Substitutions in a nanobody against a Varibaculum metallo-endopeptidase

The starting design is a 121-residue nanobody (VHH) that rests all three of its binding loops, or CDRs, on a mostly helical surface of an ImmA/IrrE family metallo-endopeptidase from Varibaculum. Every structure here, and every gain, loss or tie in binding, is computed rather than measured.

Target sequence: MSDLQGKTPEEVWEMLGDRIKIDFSSQIEEYLHIDVVQIGLEGNGTCLILDYRPVIVVPRTDNWFRQVFAIAHEIGHIANDTTIKRDDEISEQERGANRFAADLLMPKVQVERLVEDKAEPARFAKFLWDWGVSVAALVNRLNKFDLPTPDFLFEDEKTIVTQKFLGKHLKEIGLTWSDVQRRASLSGAQRFPAHLLAKLYEQVNSGKAPAQTYEWALGVQNTATTAEESARETPEMLSADEVLELLEQ

Starting design: EVQLVESGGGLVQPGGSLRLSCAASGFTFRIYLMAWYRQAPGKGRELVAGILFFGRTNYADSVKGRFTISRDNAKNTLYLQMNSLRPEDTAVYYCAATLSGRGGGGDFQHWGQGTLVTVSS

Co-folded model of the target and the binder:
Amino acid sequence: MSDLQGKTPEEVWEMLGDRIKIDFSSQIEEYLHIDVVQIGLEGNGTCLILDYRPVIVVPRTDNWFRQVFAIAHEIGHIANDTTIKRDDEISEQERGANRFAADLLMPKVQVERLVEDKAEPARFAKFLWDWGVSVAALVNRLNKFDLPTPDFLFEDEKTIVTQKFLGKHLKEIGLTWSDVQRRASLSGAQRFPAHLLAKLYEQVNSGKAPAQTYEWALGVQNTATTAEESARETPEMLSADEVLELLEQ
Amino acid sequence: EVQLVESGGGLVQPGGSLRLSCAASGFTFRIYLMAWYRQAPGKGRELVAGILFFGRTNYADSVKGRFTISRDNAKNTLYLQMNSLRPEDTAVYYCAATLSGRGGGGDFQHWGQGTLVTVSS
């Protein structure tokens, strides 16, 4: 079981090394010993227990701030012991996980520091990048603390699109569009931890799933075929849910 | 510590052959996608050949029919057999390994130091 049960957002923050890395999934695995799977999913994510280990499963997305929040939300469920979501308390459990995620990713001290001096757009852009959060999330957080919400965070009476806002300020914060694309590619990638891939490899090797399932888990396309393989009908690939079920065995 | 160590490079005349080896350690070799890349002077790094799983391979068009990639999972070793070598094959050849599509095809997780192949008369 994870060491996260009963931990506060502040304690988890310290465990993570006092920053949010652009490869957040790898950071969670390295520092919290929780596996993170990124695959095509509808919805926001979930947490499973595989071989007595928590596994966070989140959608692939180019919007890394959505995925960072989704992972933090599932960490909140692990910390609050609310990973089971089937009773009339679901709304409160989800609000509790959202509060945990917000406290982890936007600590009050850090948000207060952001607005202590003159409100400059580049400082906000730097914060959004460093903490991996959206403009909308930051505005909600500022409102919660009764702190100023500068006009540059809005466009047409709505919060400005996060990647658009970052794009306006890349040079000022020492970034290029290539940096943005790299971060989006990390959160948009198909991803399984090595030990789950090893387990899946053995299942394919024993004939319980077709080879294409393993290649799908790695996020690669099959670009080569042997003559023998071309002469045979390709077995149907397992769905994402079927892969997860196979890994639970 | 993950290590990929290439060997087998050298000077060879056009039409000759070389066999490159890449010894891997520090990870579970059989579950990784493996590839050879090369980089000629003043040019970018390019894919030469990739070896997937369960008998599947791919090749750059420029080397199809001349180069053969293979792996020996029991010895944790990747190979590239290079036949009918041409002067344009002159480059530093790199062994690469990855577990996932993180960062796309050119963003392999682990790289070797490279071995120089020179094809010249």

Numbering is sequential along each chain and follows no antibody scheme. In the binder's CDR1, Arg30 forms a salt bridge with target Glu202, while Ile31 lies against target Ala198 and Tyr201. In CDR2, Phe53 meets target Tyr214 and Leu218, Phe54 covers a neighbouring hydrophobic patch, and Arg56 pairs with target Glu215 and Glu229. In CDR3, Leu99 rests on target Ala194 and Leu197, and Gly101 shares a backbone hydrogen bond with target Leu218.

1. Q: How does p.Arg30Pro/p.Asn58Val rank against the starting design? A: Below it in predicted binding. Binder Arg30 contacts target Tyr201 and Glu202, whereas Asn58 only grazes target Thr223 and Ala224. The variant cannot be placed reliably. Proline removes a charge and may strain CDR1, but this step does not separate the two substitutions.

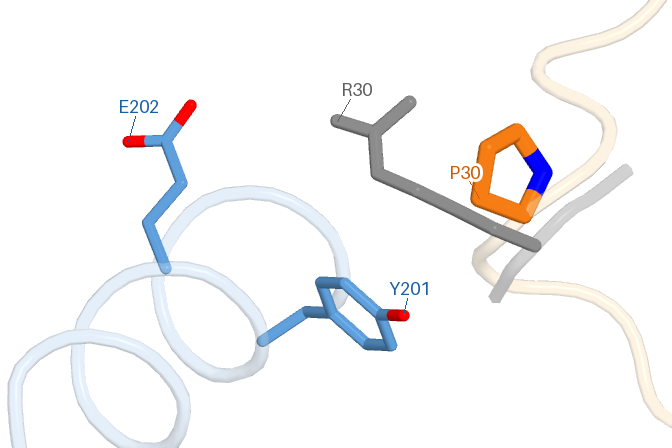
The p.Arg30Pro site beside target Tyr201 and Glu202, with the old side chain gray, the new one orange and target residues blue. In every panel, a dashed line is a polar contact in that particular model; the text goes by what most predictions agree on, which may be fewer bonds.

2. Q: Would p.Phe54Asp disrupt binding? A: Yes, binding is predicted to weaken. The binder's ring covers target Tyr201, Val204 and Ala211, and with aspartate the pose becomes uncertain. A short, charged side chain probably covers less of this patch and is costly to shield from water.

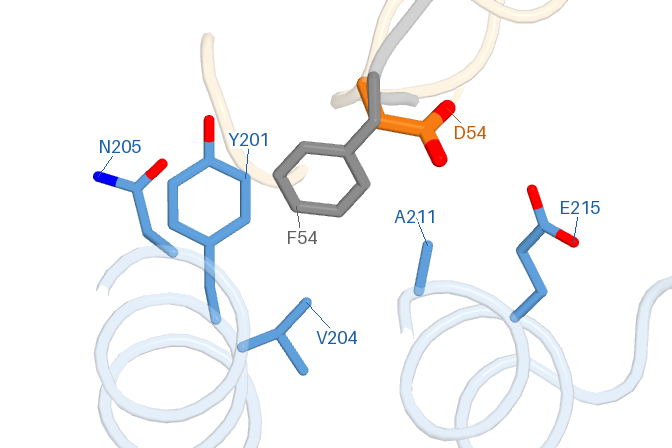
The p.Phe54Asp site with target Tyr201, Val204 and Ala211.

3. Q: Would p.Leu99Val strengthen the binder's grip? A: No, the modelled grip loosens. Leucine reaches target Ala194 and Leu197. Valine is also hydrophobic but may be too short, although there is no dependable pose to confirm this.

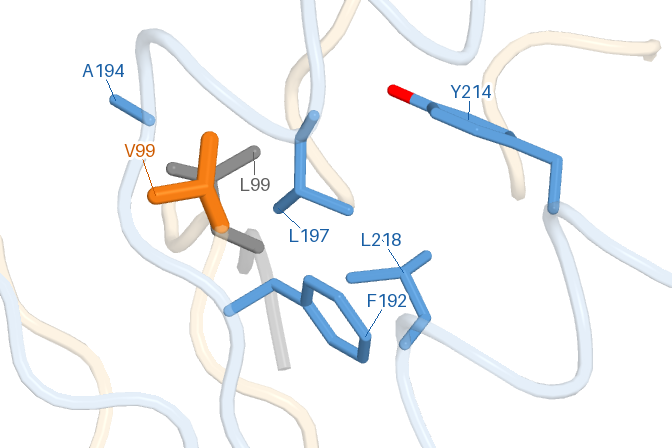
The p.Leu99Val site with target Ala194, Leu197 and Leu218.

4. Q: Does p.Ile31Phe/p.Leu52Tyr outperform the best design so far? A: No, it is predicted to underperform. Binder Ile31 fits against target Ala198 and Tyr201, while Leu52 only brushes target Glu215, Asn222 and Thr223. Either new ring could crowd the interface, but the variant's placement is unresolved.

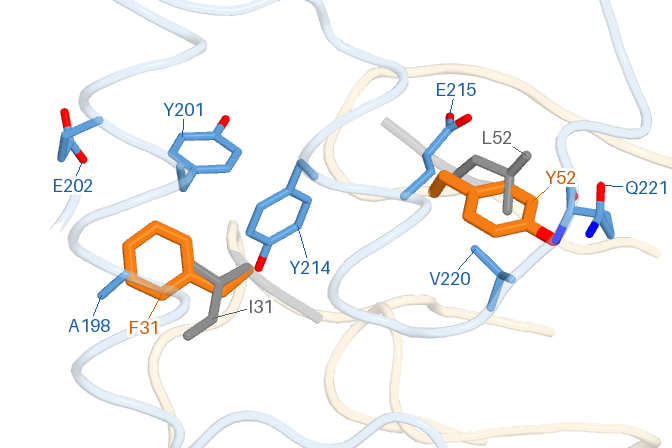
The p.Ile31Phe/p.Leu52Tyr sites with target Ala198, Tyr201, Glu215 and Val220.

5. Q: What is the binding verdict on p.Ile31Leu? A: Unfavourable, with weaker binding expected. Besides its side-chain contacts, binder Ile31 hydrogen-bonds through its backbone to target Tyr214. Leucine is the same size yet yields no trustworthy pose, which suggests that the position of the branch matters.

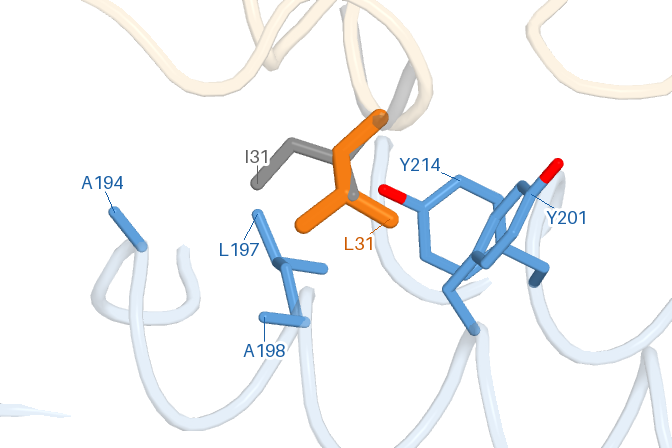
The p.Ile31Leu site with target Ala198, Tyr201 and Tyr214.

6. Q: Is p.Gly105Pro/p.Gly106Glu favourable or unfavourable for binding? A: Favourable in the prediction, and this variant replaces the start as the best design so far. Neither glycine holds a lasting target contact, nor does the new proline, and the glutamate only grazes target Arg182. The pose shifts: binder Leu52 settles on target Glu215, binder Phe53 trades target Leu218 for Tyr201, and binder Arg102 nears the like-charged target Arg182. Replacing flexible glycines may stiffen CDR3, but neither substitution can be credited alone.

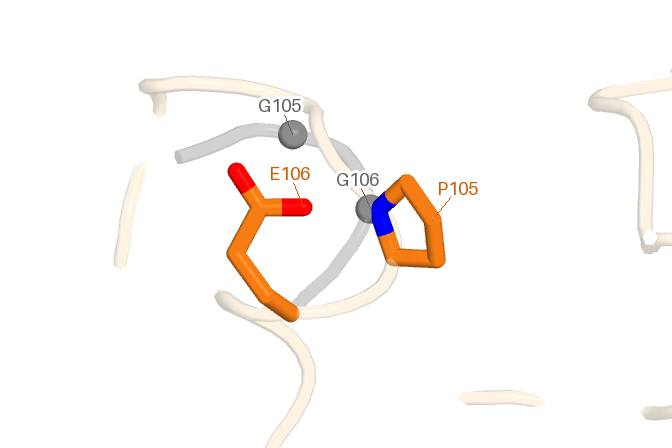
The p.Gly105Pro/p.Gly106Glu sites, with no target residue near enough to draw.

7. Q: Where does p.Ile31Met rank against the best design so far? A: Lower in computed binding. Binder Ile31 now touches target Ala194 as well as Ala198 and Tyr201. Methionine leaves the pose in doubt, perhaps because its flexible, unbranched chain fills this space less snugly.

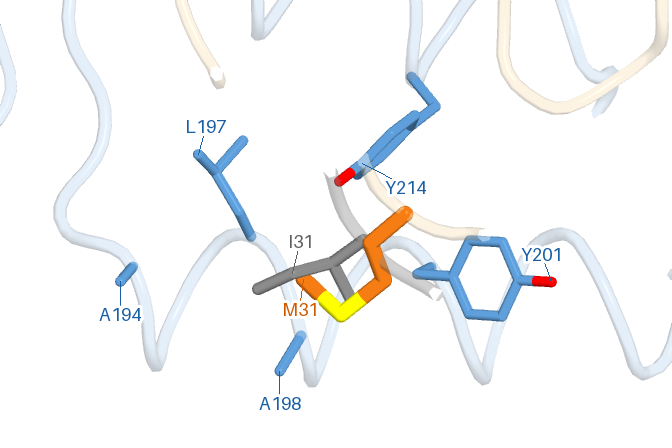
The p.Ile31Met site with target Ala194, Ala198 and Tyr201.

8. Q: Would p.Arg30Lys disrupt binding? A: No, it enhances predicted binding and is carried forward. Lysine keeps the contact with target Tyr201 but lacks the salt bridge to target Glu202 in this model. Binder Phe53 regains target Leu218, and binder Arg102 is no longer close to target Arg182. These indirect changes may explain the gain, since the local contacts do not.

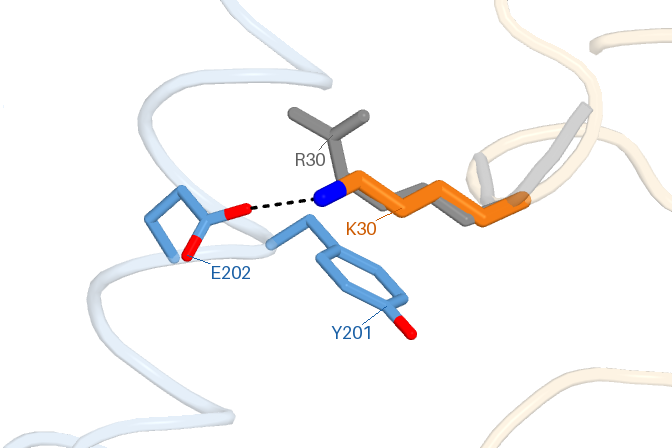
The p.Arg30Lys site with target Tyr201 and Glu202.

9. Q: Would p.Phe53Lys tighten the hold on the target? A: No, the predicted hold is far weaker. Phenylalanine lies against target Tyr214 and Leu218, while the lysine variant has no reliable placement. Bringing a charge onto this hydrophobic surface is a likely cause.

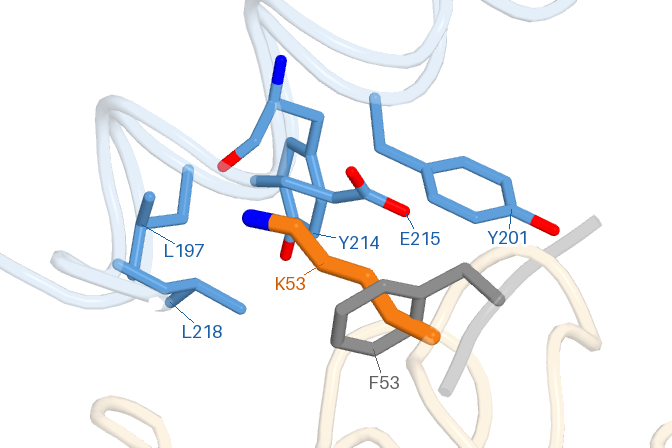
The p.Phe53Lys site with target Tyr201, Tyr214 and Leu218.

10. Q: Is it fair to say that p.Glu106Trp outperforms the best design so far? A: No, its modelled binding falls short. The glutamate's light touch on target Arg182 gives way to tryptophan resting on target Thr223. The pose shifts, and binder Arg102 loses its hydrogen bond to target Ser185 and its contact with target Ala189. Those losses seem to outweigh the new contact.

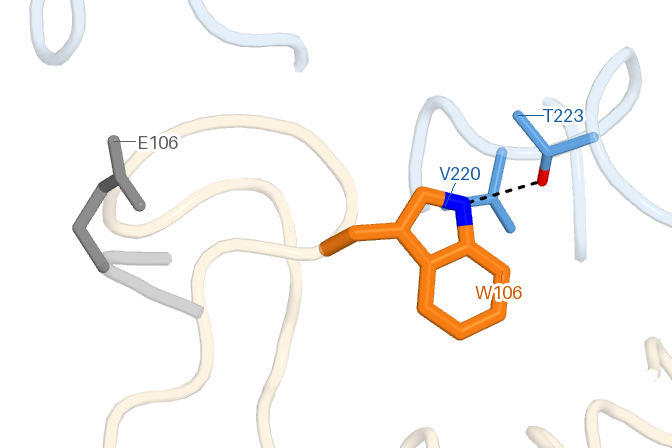
The p.Glu106Trp site with target Val220 and Thr223.

11. Q: What is the verdict on p.Ile31Phe alone? A: Strongly unfavourable, with much weaker binding predicted. The pose is uncertain, but the ring is probably too bulky for isoleucine's place against target Ala194, Ala198 and Tyr201. As with leucine and methionine, being hydrophobic appears insufficient.

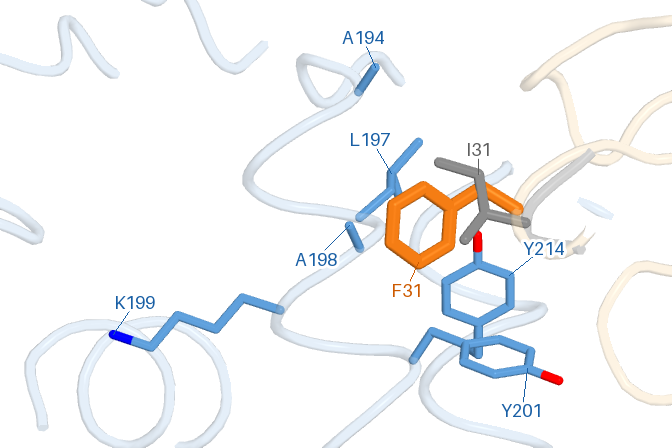
The p.Ile31Phe site with target Ala194, Ala198 and Tyr201.

12. Q: Is p.Ile31Leu/p.Leu52Phe favourable or unfavourable? A: Unfavourable, by a large computed margin. Binder Ile31 occupies its usual niche and Leu52 leans on target Glu215, but the variant cannot be positioned with confidence. Leucine at 31 already fares worse in step 5, on a different background, so the phenylalanine's share is unknown.

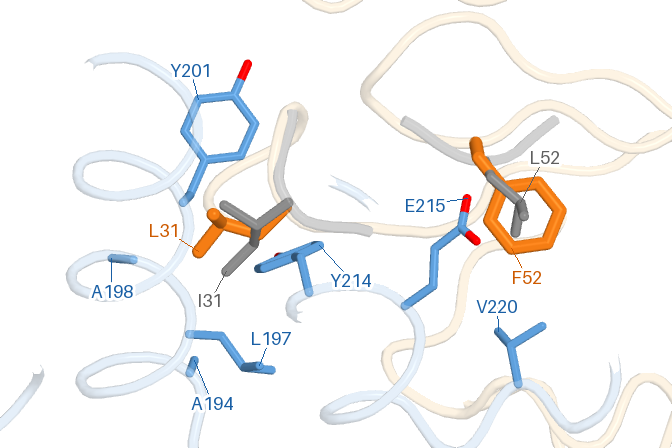
The p.Ile31Leu/p.Leu52Phe sites with target Ala198, Tyr201, Glu215 and Val220.

13. Q: How does p.Phe53Pro rank against the best design so far? A: Far above it in predicted binding, and the substitution is kept. Proline retains the contacts with target Tyr214 and Leu218 and also meets target Tyr201. Unlike lysine it is nonpolar, and its compact ring may hold CDR2 in a fitting shape. Phenylalanine also reaches target Tyr201 in step 6, so that contact alone hardly explains so large a gain.

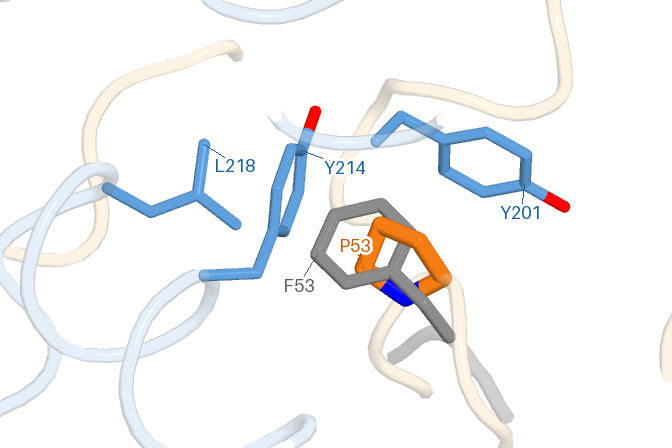
The p.Phe53Pro site with target Tyr201, Tyr214 and Leu218.

14. Q: Would p.Thr57Ser disrupt binding? A: No, predicted binding looks about the same, and threonine stays. Neither side chain touches the target consistently, so losing a methyl group here probably matters little.

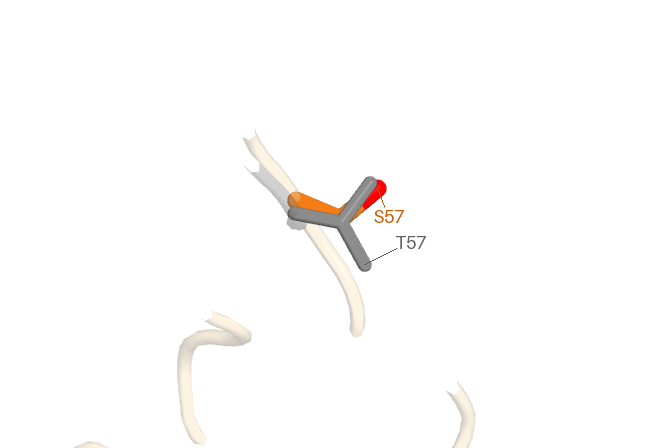
The p.Thr57Ser site, with no target residue near enough to draw.

The best design overall comes from step 13 and carries p.Arg30Lys/p.Phe53Pro/p.Gly105Pro/p.Gly106Glu. It is predicted to bind far better than the start, and its interface is modelled with confidence.

Final design: EVQLVESGGGLVQPGGSLRLSCAASGFTFKIYLMAWYRQAPGKGRELVAGILPFGRTNYADSVKGRFTISRDNAKNTLYLQMNSLRPEDTAVYYCAATLSGRGGPEDFQHWGQGTLVTVSS

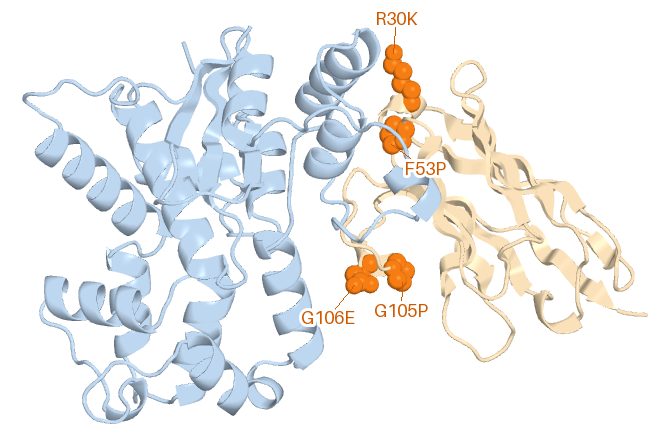
The final complex, with the target pale blue, the binder pale orange and side chains that differ from the start as orange spheres.

The predictions favour a binder that closely fits the nonpolar surface around target Tyr201, Tyr214 and Leu218. On the binder, that means isoleucine at 31, compact proline at 53, aromatic phenylalanine at 54 and the reach of leucine at 99. Leucine is retained at 52, where larger rings are tested only alongside other substitutions.

Polar contacts complete the final model. Binder Lys30 does form a salt bridge with target Glu202 here, and binder Arg56 pairs with target Glu215. In CDR3, where Pro105 and Glu106 are favoured as a pair, the backbones of Gly101 and Glu106 hydrogen-bond to target Leu218 and Arg182 respectively, and Arg102 bonds to target Ser185 and Gly188. The predictions argue against lysine at binder position 53, aspartate at 54, a reshaped or larger side chain at 31, a shorter one at 99 and bulky tryptophan at 106.